The target was a SnoaL-like domain-containing protein from Gammaproteobacteria.

Target sequence: MDIEFAKNFSEEWIAAWNCHDIEQIISHYAAELEFTSPLIVARYADPDGTIYSREKLREYFLIGLTNNPALVFKLKQLLLGVNSLTLYYQNARGGETAECFEFNQNNKVIRSVSCYSF

Starting minibinder sequence: GAEEERKAKIFAEGVAFLLKNEVEEIKEVKVQRVIVGGKVKFRLVLIYKSLAPATEEDIREVRKALEKGTPPEARFEIKFGKEPNTLEVLILN

Computed backbone of the complex, before any changes:
């Protein structure tokens, strides 16, 4: 993983969420992807907990922003992997989220997994 | 059947995760399999961090979290639990 890309992505992704800018947020993602979260299981009664398109992901994220108008994420740590990284951050409710991202060759997210403190 | 019950359990676990994530005052959520009217359903026991009795405002907060985080057709019955610092959420469908 290119360290400069990872640092820039982490800063841009966190900033986009903290500005509540849905277009900046979604610009990081490929048109076809897999985004998995336990909150998707609940939101859509979907046992796979996975969204497969950027269009549906935009809707999901927009609902999250609308329901949390005071949302602010605080980045705690950037962790690097093979064509992947994890952002560990304080989420909107004061808990922690570890969000893993995998990228294609155009530096767009093609796979993401959200994990929450319990 | 077994497949319907498996999906209902997964949904119940998702809702448990939702409530734990959205309601800071909750210490733990237990998922229980129950028989209601001859049908398998799932009940969540919400255990609060404080030992003080749960209140009607706690019920309203849980209802809001469910409305925000589940499909509009999902139905829940929320009531005070057996222990003073608990609520029970029965998943109706």

All structures and changes in binding described here were computational predictions, and none was confirmed by measurement.

## Trial 1: Position 11

With the edit of binder phenylalanine 11 to glycine introduced, predicted affinity fell sharply. Phe11, in the first helix, had rested against target Ala42 and Ala45, whereas the glycine variant could not be placed reliably on the target. Losing this nonpolar cover probably mattered, and glycine may also have loosened the helix. The starting design remained the incumbent, the best design so far.

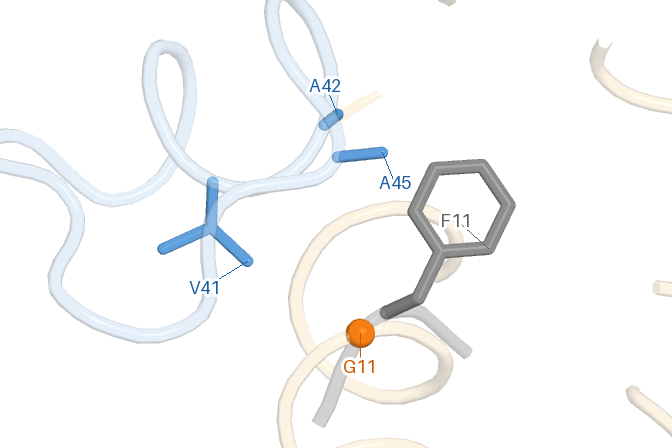
Phenylalanine 11 to glycine beside target Val41, Ala42 and Ala45, with the old side chain gray, the new residue orange and the target blue. Each close-up shows one of several predicted models, with close polar atoms joined by dashes; the text goes by what most predictions agree on, which may be fewer bonds.

## Trial 2: Positions 20 and 22

Changing lysine 20 to phenylalanine and glutamate 22 to arginine yielded a binder predicted to grip far less firmly than the incumbent. In the first helix, Phe20 lay against target Phe118, which lysine had only grazed. However, the salt bridge from Glu22 to target Arg93 gave way to a backbone hydrogen bond, and the binder shifted. Repulsion between the arginines was a plausible cause, although the edits were not separated. Both were discarded.

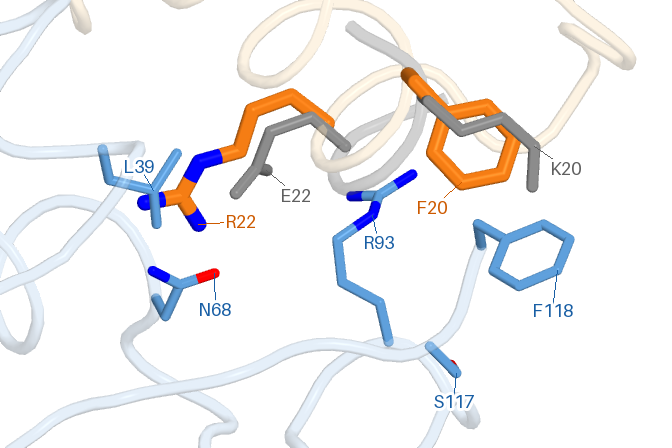
Glutamate 22 to arginine and lysine 20 to phenylalanine, with target Leu39, Asn68, Arg93, Ser117 and Phe118.

## Trial 3: Position 17

Editing phenylalanine 17 to histidine was expected to make binding no different. From the first helix, Phe17 had contacted target Pro38, Tyr116 and Phe118; the smaller, more polar histidine kept only Pro38. Binder Asn21 gained a hydrogen bond to target Asn91 and contact with Tyr116, which may have compensated. The incumbent stood.

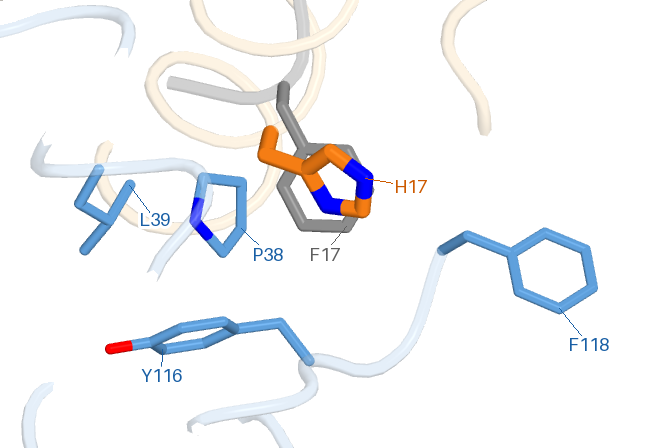
Phenylalanine 17 to histidine, with target Pro38, Leu39, Tyr116 and Phe118.

## Trial 4: Position 68

For lysine 68 to leucine, the computed verdict was an improved binder. At this second-helix position, both residues made a backbone hydrogen bond to target Arg43 and touched Asn67, so local contacts did not explain the gain. The first helix may have settled more favorably: Ala16 reached target Phe118 and Asn21 engaged target Asn91 and Tyr116, although binder Phe17 left Tyr116. Leu68 was carried forward.

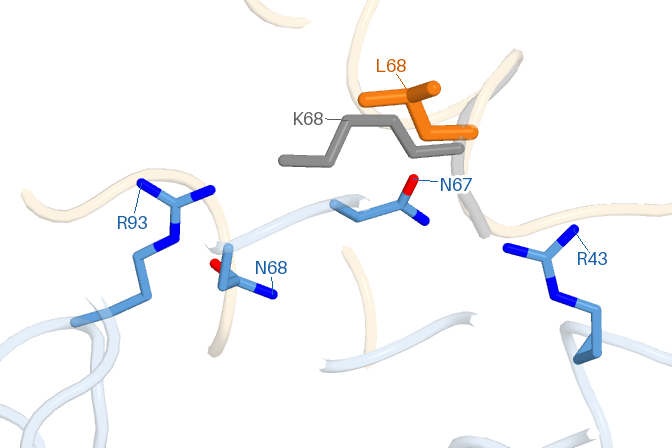
Lysine 68 to leucine, with target Arg43, Asn67, Asn68 and Arg93.

## Trial 5: Position 69

When glycine 69 was changed to asparagine, modelled binding went down. Gly69, in the second helix, had formed a backbone-to-backbone hydrogen bond with target Arg43. Asparagine replaced it with other hydrogen bonds to target Arg43 and Asn67, while binder Ala16 lost target Phe118 and binder Asn21 lost its bond to Asn91. In this setting, the new bonds apparently did not repay those losses, and glycine was retained.

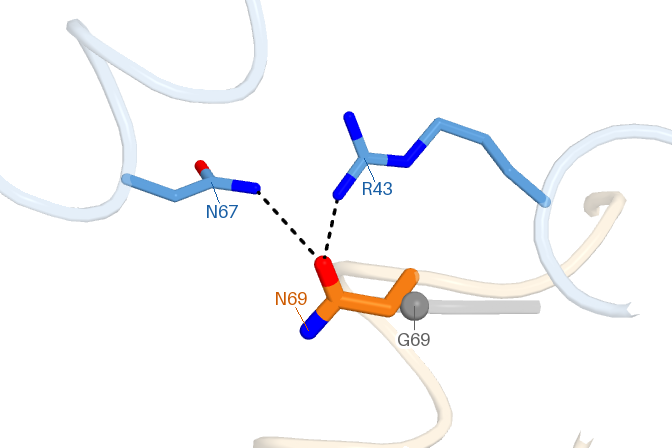
Glycine 69 to asparagine, with target Arg43 and Asn67.

## Trial 6: Position 16

With alanine 16 changed to glycine, predicted affinity rose. Removing the methyl group left this first-helix position scarcely in reach of target Phe118, and binder Leu18 lost target Leu39. In exchange, binder Val29 met Phe118 and binder Phe17 recovered target Tyr116. The benefit may therefore have come from how neighboring residues settled. Gly16 entered the incumbent.

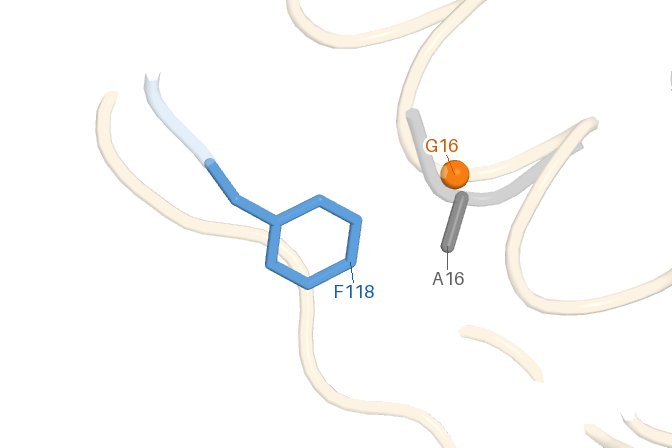
Alanine 16 to glycine, with target Phe118.

## Trial 7: Positions 17 and 20

Changing phenylalanine 17 to isoleucine and lysine 20 to phenylalanine produced a binder predicted to hold the target more firmly. Ile17 preserved the contacts with target Pro38, Tyr116 and Phe118, while Phe20 covered Ser117 as well as the Phe118 that lysine had touched. Binder Leu18 regained target Leu39, and binder Asn21 bonded to the Ser117 backbone.

Both edits were kept, with neither individually credited. The presence of Phe20 here suggested that Arg22 had been the liability in trial 2.

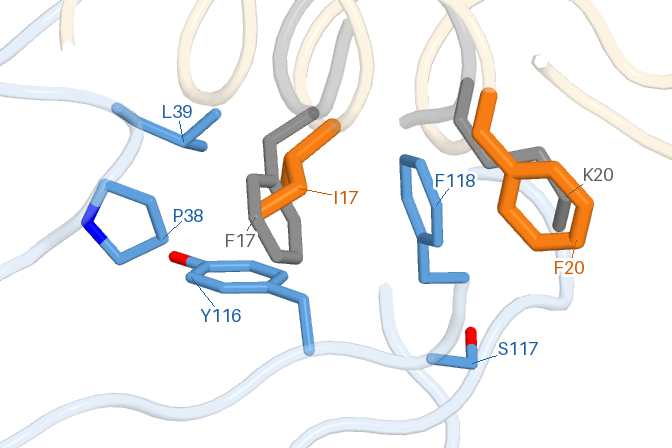
Phenylalanine 17 to isoleucine and lysine 20 to phenylalanine, with target Pro38, Leu39, Tyr116, Ser117 and Phe118.

## Trial 8: Positions 20, 21, 23 and 30

Combining phenylalanine 20 to tyrosine, asparagine 21 to glutamine, valine 23 to phenylalanine and lysine 30 to glutamate was expected to leave binding about the same. The first two edits conserved an aromatic ring against target Ser117 and Phe118 and an amide bonded to Asn91 and Ser117. Binder positions 23, in a loop, and 30, in the first strand, made no lasting target contact before or after. None was adopted.

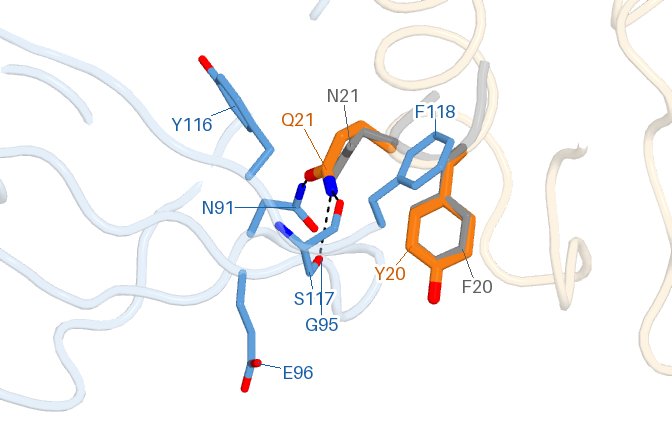
Asparagine 21 to glutamine and phenylalanine 20 to tyrosine, with target Asn91, Tyr116, Ser117 and Phe118.

## Trial 9: Position 22

The edit of glutamate 22 to glutamine was computed to give an equivalent binder. The neutral amide gave up the salt bridge with target Arg93 and only brushed that residue and target Asn68. The bridge thus seemed to contribute little, as is common when water competes for charged groups. Glu22 stayed.

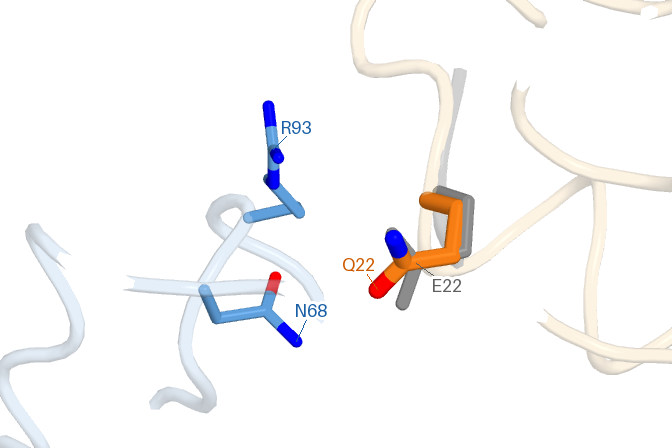
Glutamate 22 to glutamine, with target Asn68 and Arg93.

## Trial 10: Position 7

When lysine 7 was changed to glutamate, predicted binding stayed put. Both side chains leaned from the first helix onto target Pro47, suggesting that this contact depended on their methylene groups more than their charge. Binder Thr70 traded contact with target Ala42 for a backbone hydrogen bond to Arg43. The edit was not kept.

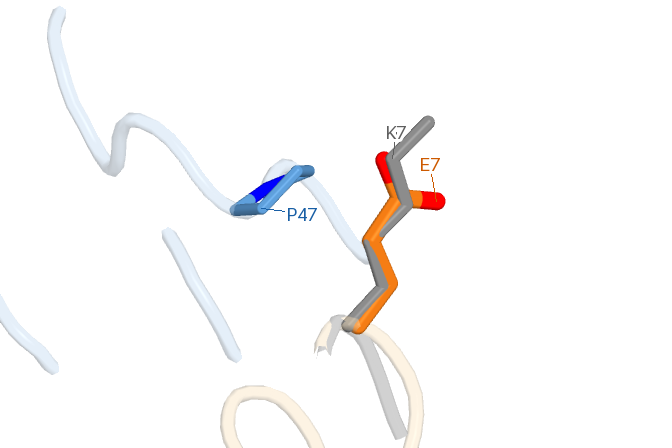
Lysine 7 to glutamate, with target Pro47.

## Trial 11: Position 22

With glutamate 22 changed to serine, modelled affinity held steady. A backbone hydrogen bond to target Arg93 replaced the salt bridge. Together with the glutamine result, this implied that the position tolerated neutral polar residues; only the variant carrying a positive charge there had fared badly. The incumbent was unchanged.

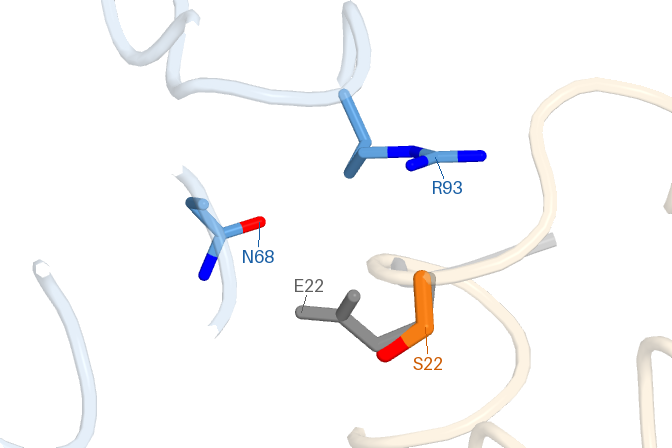
Glutamate 22 to serine, with target Asn68 and Arg93.

## Trial 12: Position 24

Changing glutamate 24 to glutamine yielded a binder predicted to grip about as firmly as the incumbent. Glu24, in a loop, had hardly reached target Arg93, whereas glutamine lay against it and hydrogen-bonded to its backbone. The cost of ordering a flexible side chain may have cancelled the benefit. Glu24 was retained.

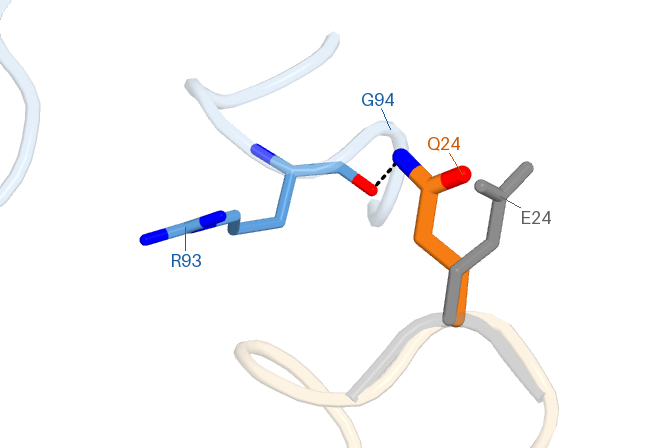
Glutamate 24 to glutamine, with target Arg93 and Gly94.

## Trial 13: Position 18

Editing leucine 18 to phenylalanine was expected to make little difference to binding. Leucine had spanned target Leu39 and Ala42 from the first helix. The ring touched only Leu39, and binder Thr70 also lost Ala42, so the added bulk appeared to be tolerated without improving the fit. Leu18 stayed.

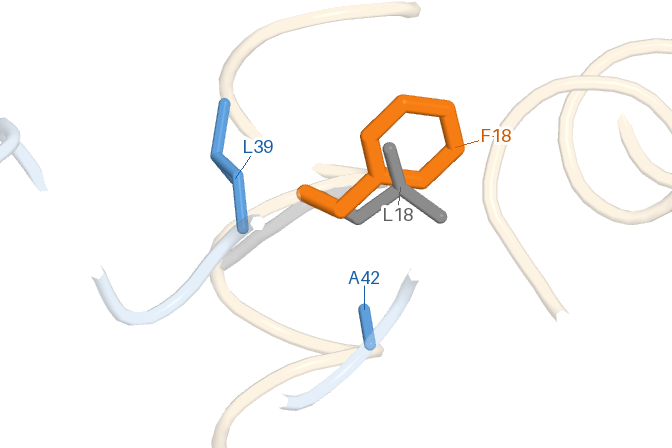
Leucine 18 to phenylalanine, with target Leu39 and Ala42.

## Trial 14: Positions 18 and 20

For leucine 18 to isoleucine together with phenylalanine 20 to serine, the predicted verdict was a severely impaired binder. Ile18 maintained contact with target Leu39 and Ala42, but Ser20 fell almost out of reach of Ser117 and Phe118, and binder Thr70 left Ala42. Loss of the aromatic ring was the likelier cause, although a cost from isoleucine could not be excluded. Both edits were dropped.

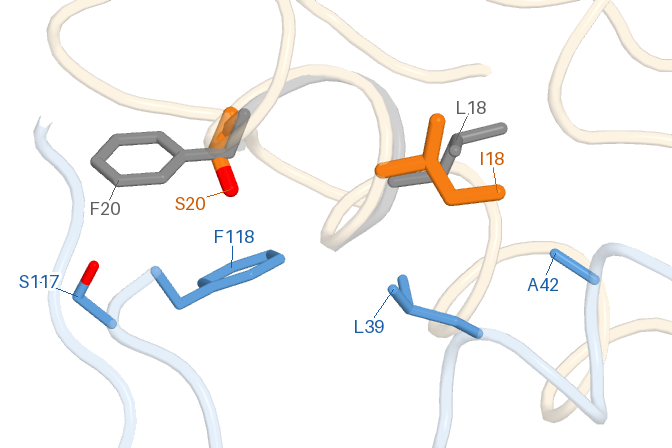
Leucine 18 to isoleucine and phenylalanine 20 to serine, with target Leu39, Ala42, Ser117 and Phe118.

## Trial 15: Positions 21 and 71

When asparagine 21 was changed to phenylalanine and proline 71 to alanine, computed binding went down. Phe21 lay against target Asn91, Arg93 and Tyr116 but could not reproduce the amide's hydrogen bonds to Asn91 and Ser117. In a binder loop, Pro71 had fitted against target Arg43, Tyr44 and Ala45; alanine kept Tyr44 and formed backbone hydrogen bonds with Ala42 and Arg43. Binder Leu68 also lost target Asn67. Either the missing amide or a looser loop could have been responsible, and neither edit was kept.

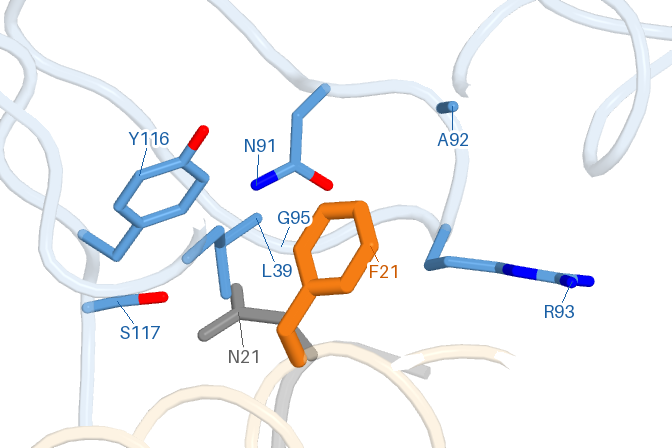
Asparagine 21 to phenylalanine, with target Asn91, Arg93, Tyr116 and Ser117.

## Trial 16: Positions 22 and 69

With glutamate 22 to glutamine and glycine 69 to asparagine introduced together, predicted affinity held steady. Gln22 again surrendered the salt bridge to target Arg93. Unlike in trial 5, Asn69 preserved the backbone-to-backbone bond with target Arg43 while adding another hydrogen bond to it, which may explain why it was now tolerated. The incumbent stood.

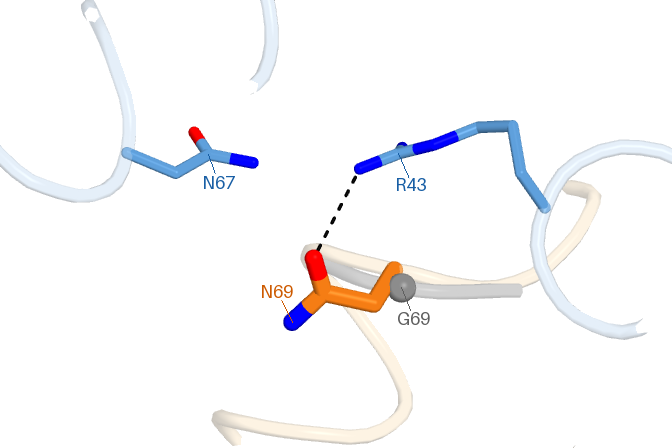
Glycine 69 to asparagine, with target Arg43 and Asn67.

## Trial 17: Positions 14, 16, 69 and 74

Changing glycine 14 to alanine, glycine 16 to alanine, glycine 69 to asparagine and alanine 74 to lysine gave a binder predicted to grip more firmly than the incumbent. In the first helix, Ala14 nestled against target Pro38, Val41 and Ala42, and Ala16 against Phe118, surfaces the glycines had only skimmed. Asn69 bonded to target Arg43 as in trial 16, and Lys74, in a loop previously clear of the target, just reached Ala45. Binder Leu18, Asn21 and Leu68 lost their respective interactions with target Ala42, Asn91 and Asn67.

Filling the space at position 14 and stabilizing the helix were plausible benefits, but no edit was isolated, and alanine at position 16 had earlier fared worse than glycine. All four were carried forward.

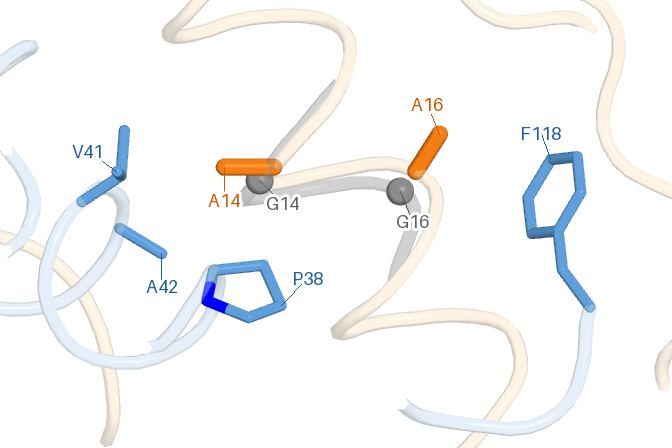
Glycine 14 to alanine and glycine 16 to alanine, with target Pro38, Val41, Ala42 and Phe118.

## Trial 18: Position 14

Editing alanine 14 to valine was expected to make binding much weaker. Valine met the same target residues, Pro38, Val41 and Ala42, while binder Lys7 lost target Pro47 and binder Leu68 regained target Asn67. The branched side chain was probably too bulky for the close approach of the binder and target helices. Ala14 was retained.

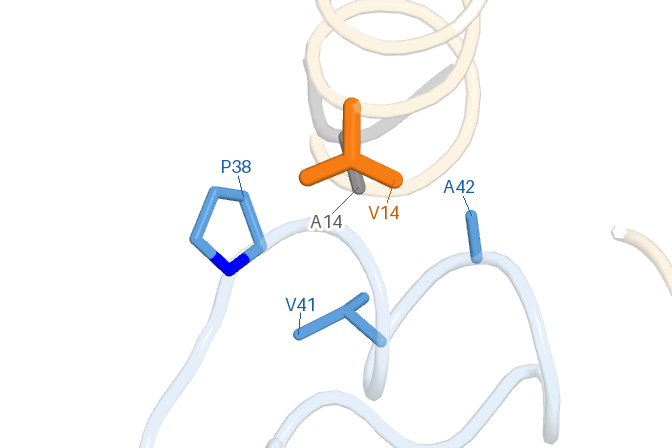
Alanine 14 to valine, with target Pro38, Val41 and Ala42.

## Trial 19: Position 29

For valine 29 to tyrosine, the modelled verdict was an impaired binder. Both residues reached target Phe118 from the first strand, but with tyrosine, binder Ala16 and Ile17 lost that ring. Binder Asn21 also exchanged a hydrogen bond to target Ser117 for one to Asn91. The larger side chain may have crowded Phe118 away from the helix, and the edit was discarded.

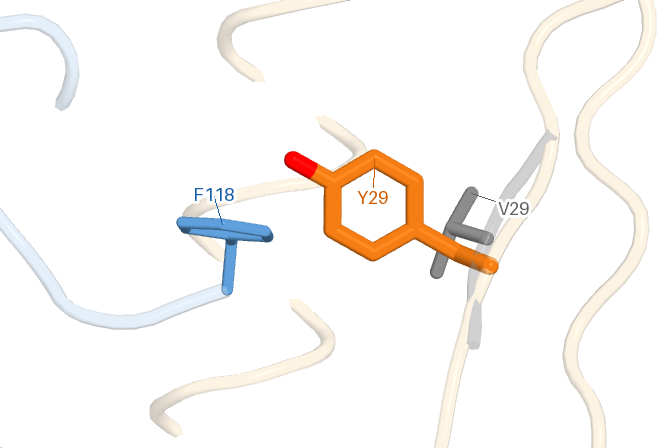
Valine 29 to tyrosine, with target Phe118.

## The resulting design

The incumbent from trial 17 was the best design overall and was predicted to bind far better than the start. It differed by Ala14, Ile17, Phe20, Leu68, Asn69 and Lys74, position 16 having returned to alanine, and its interface was modelled with confidence.

Final sequence: GAEEERKAKIFAEAVAILLFNEVEEIKEVKVQRVIVGGKVKFRLVLIYKSLAPATEEDIREVRKALELNTPPEKRFEIKFGKEPNTLEVLILN

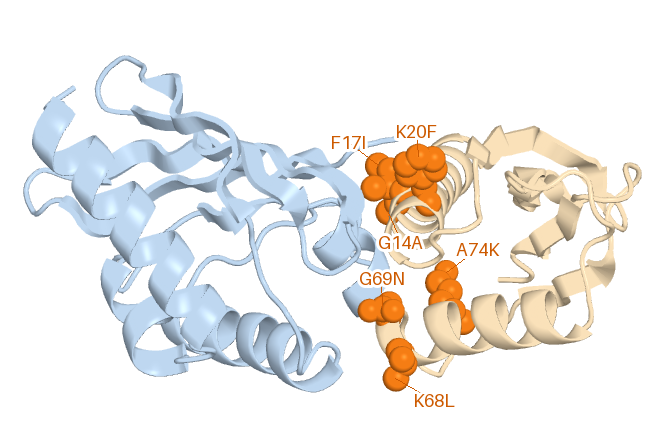
The final complex, with the target pale blue, the binder pale orange and the side chains that differ from the start as orange spheres.

## What the predictions favored

The predictions favored a largely nonpolar face on the binder's first helix, with side chains matched to the available space. This meant a large residue such as Phe11 over target Ala42 and Ala45, a small Ala14 against target Pro38, Val41 and Ala42, and hydrophobic residues at 17 and 18. Target Phe118 was best accommodated by binder Ile17, phenylalanine or tyrosine at 20, a compact Val29, and alanine or glycine at 16.

The favored polar contacts came from an amide at binder position 21, bonded to target Ser117, and from backbone bonds between positions 68 and 69 and target Arg43, with binder Pro71 alongside. Leucine was preferred to lysine at 68, and asparagine suited 69 only when the backbone bond survived. Charge mattered little among the residues tried at 7 and 24, and position 22 could be acidic or neutral and polar.

The predictions disfavored glycine at 11, valine at 14 and tyrosine at 29. Less certainly, because each was tested alongside another edit, they also argued against serine at 20, phenylalanine at 21, alanine at 71, and a positive charge at 22 facing target Arg93.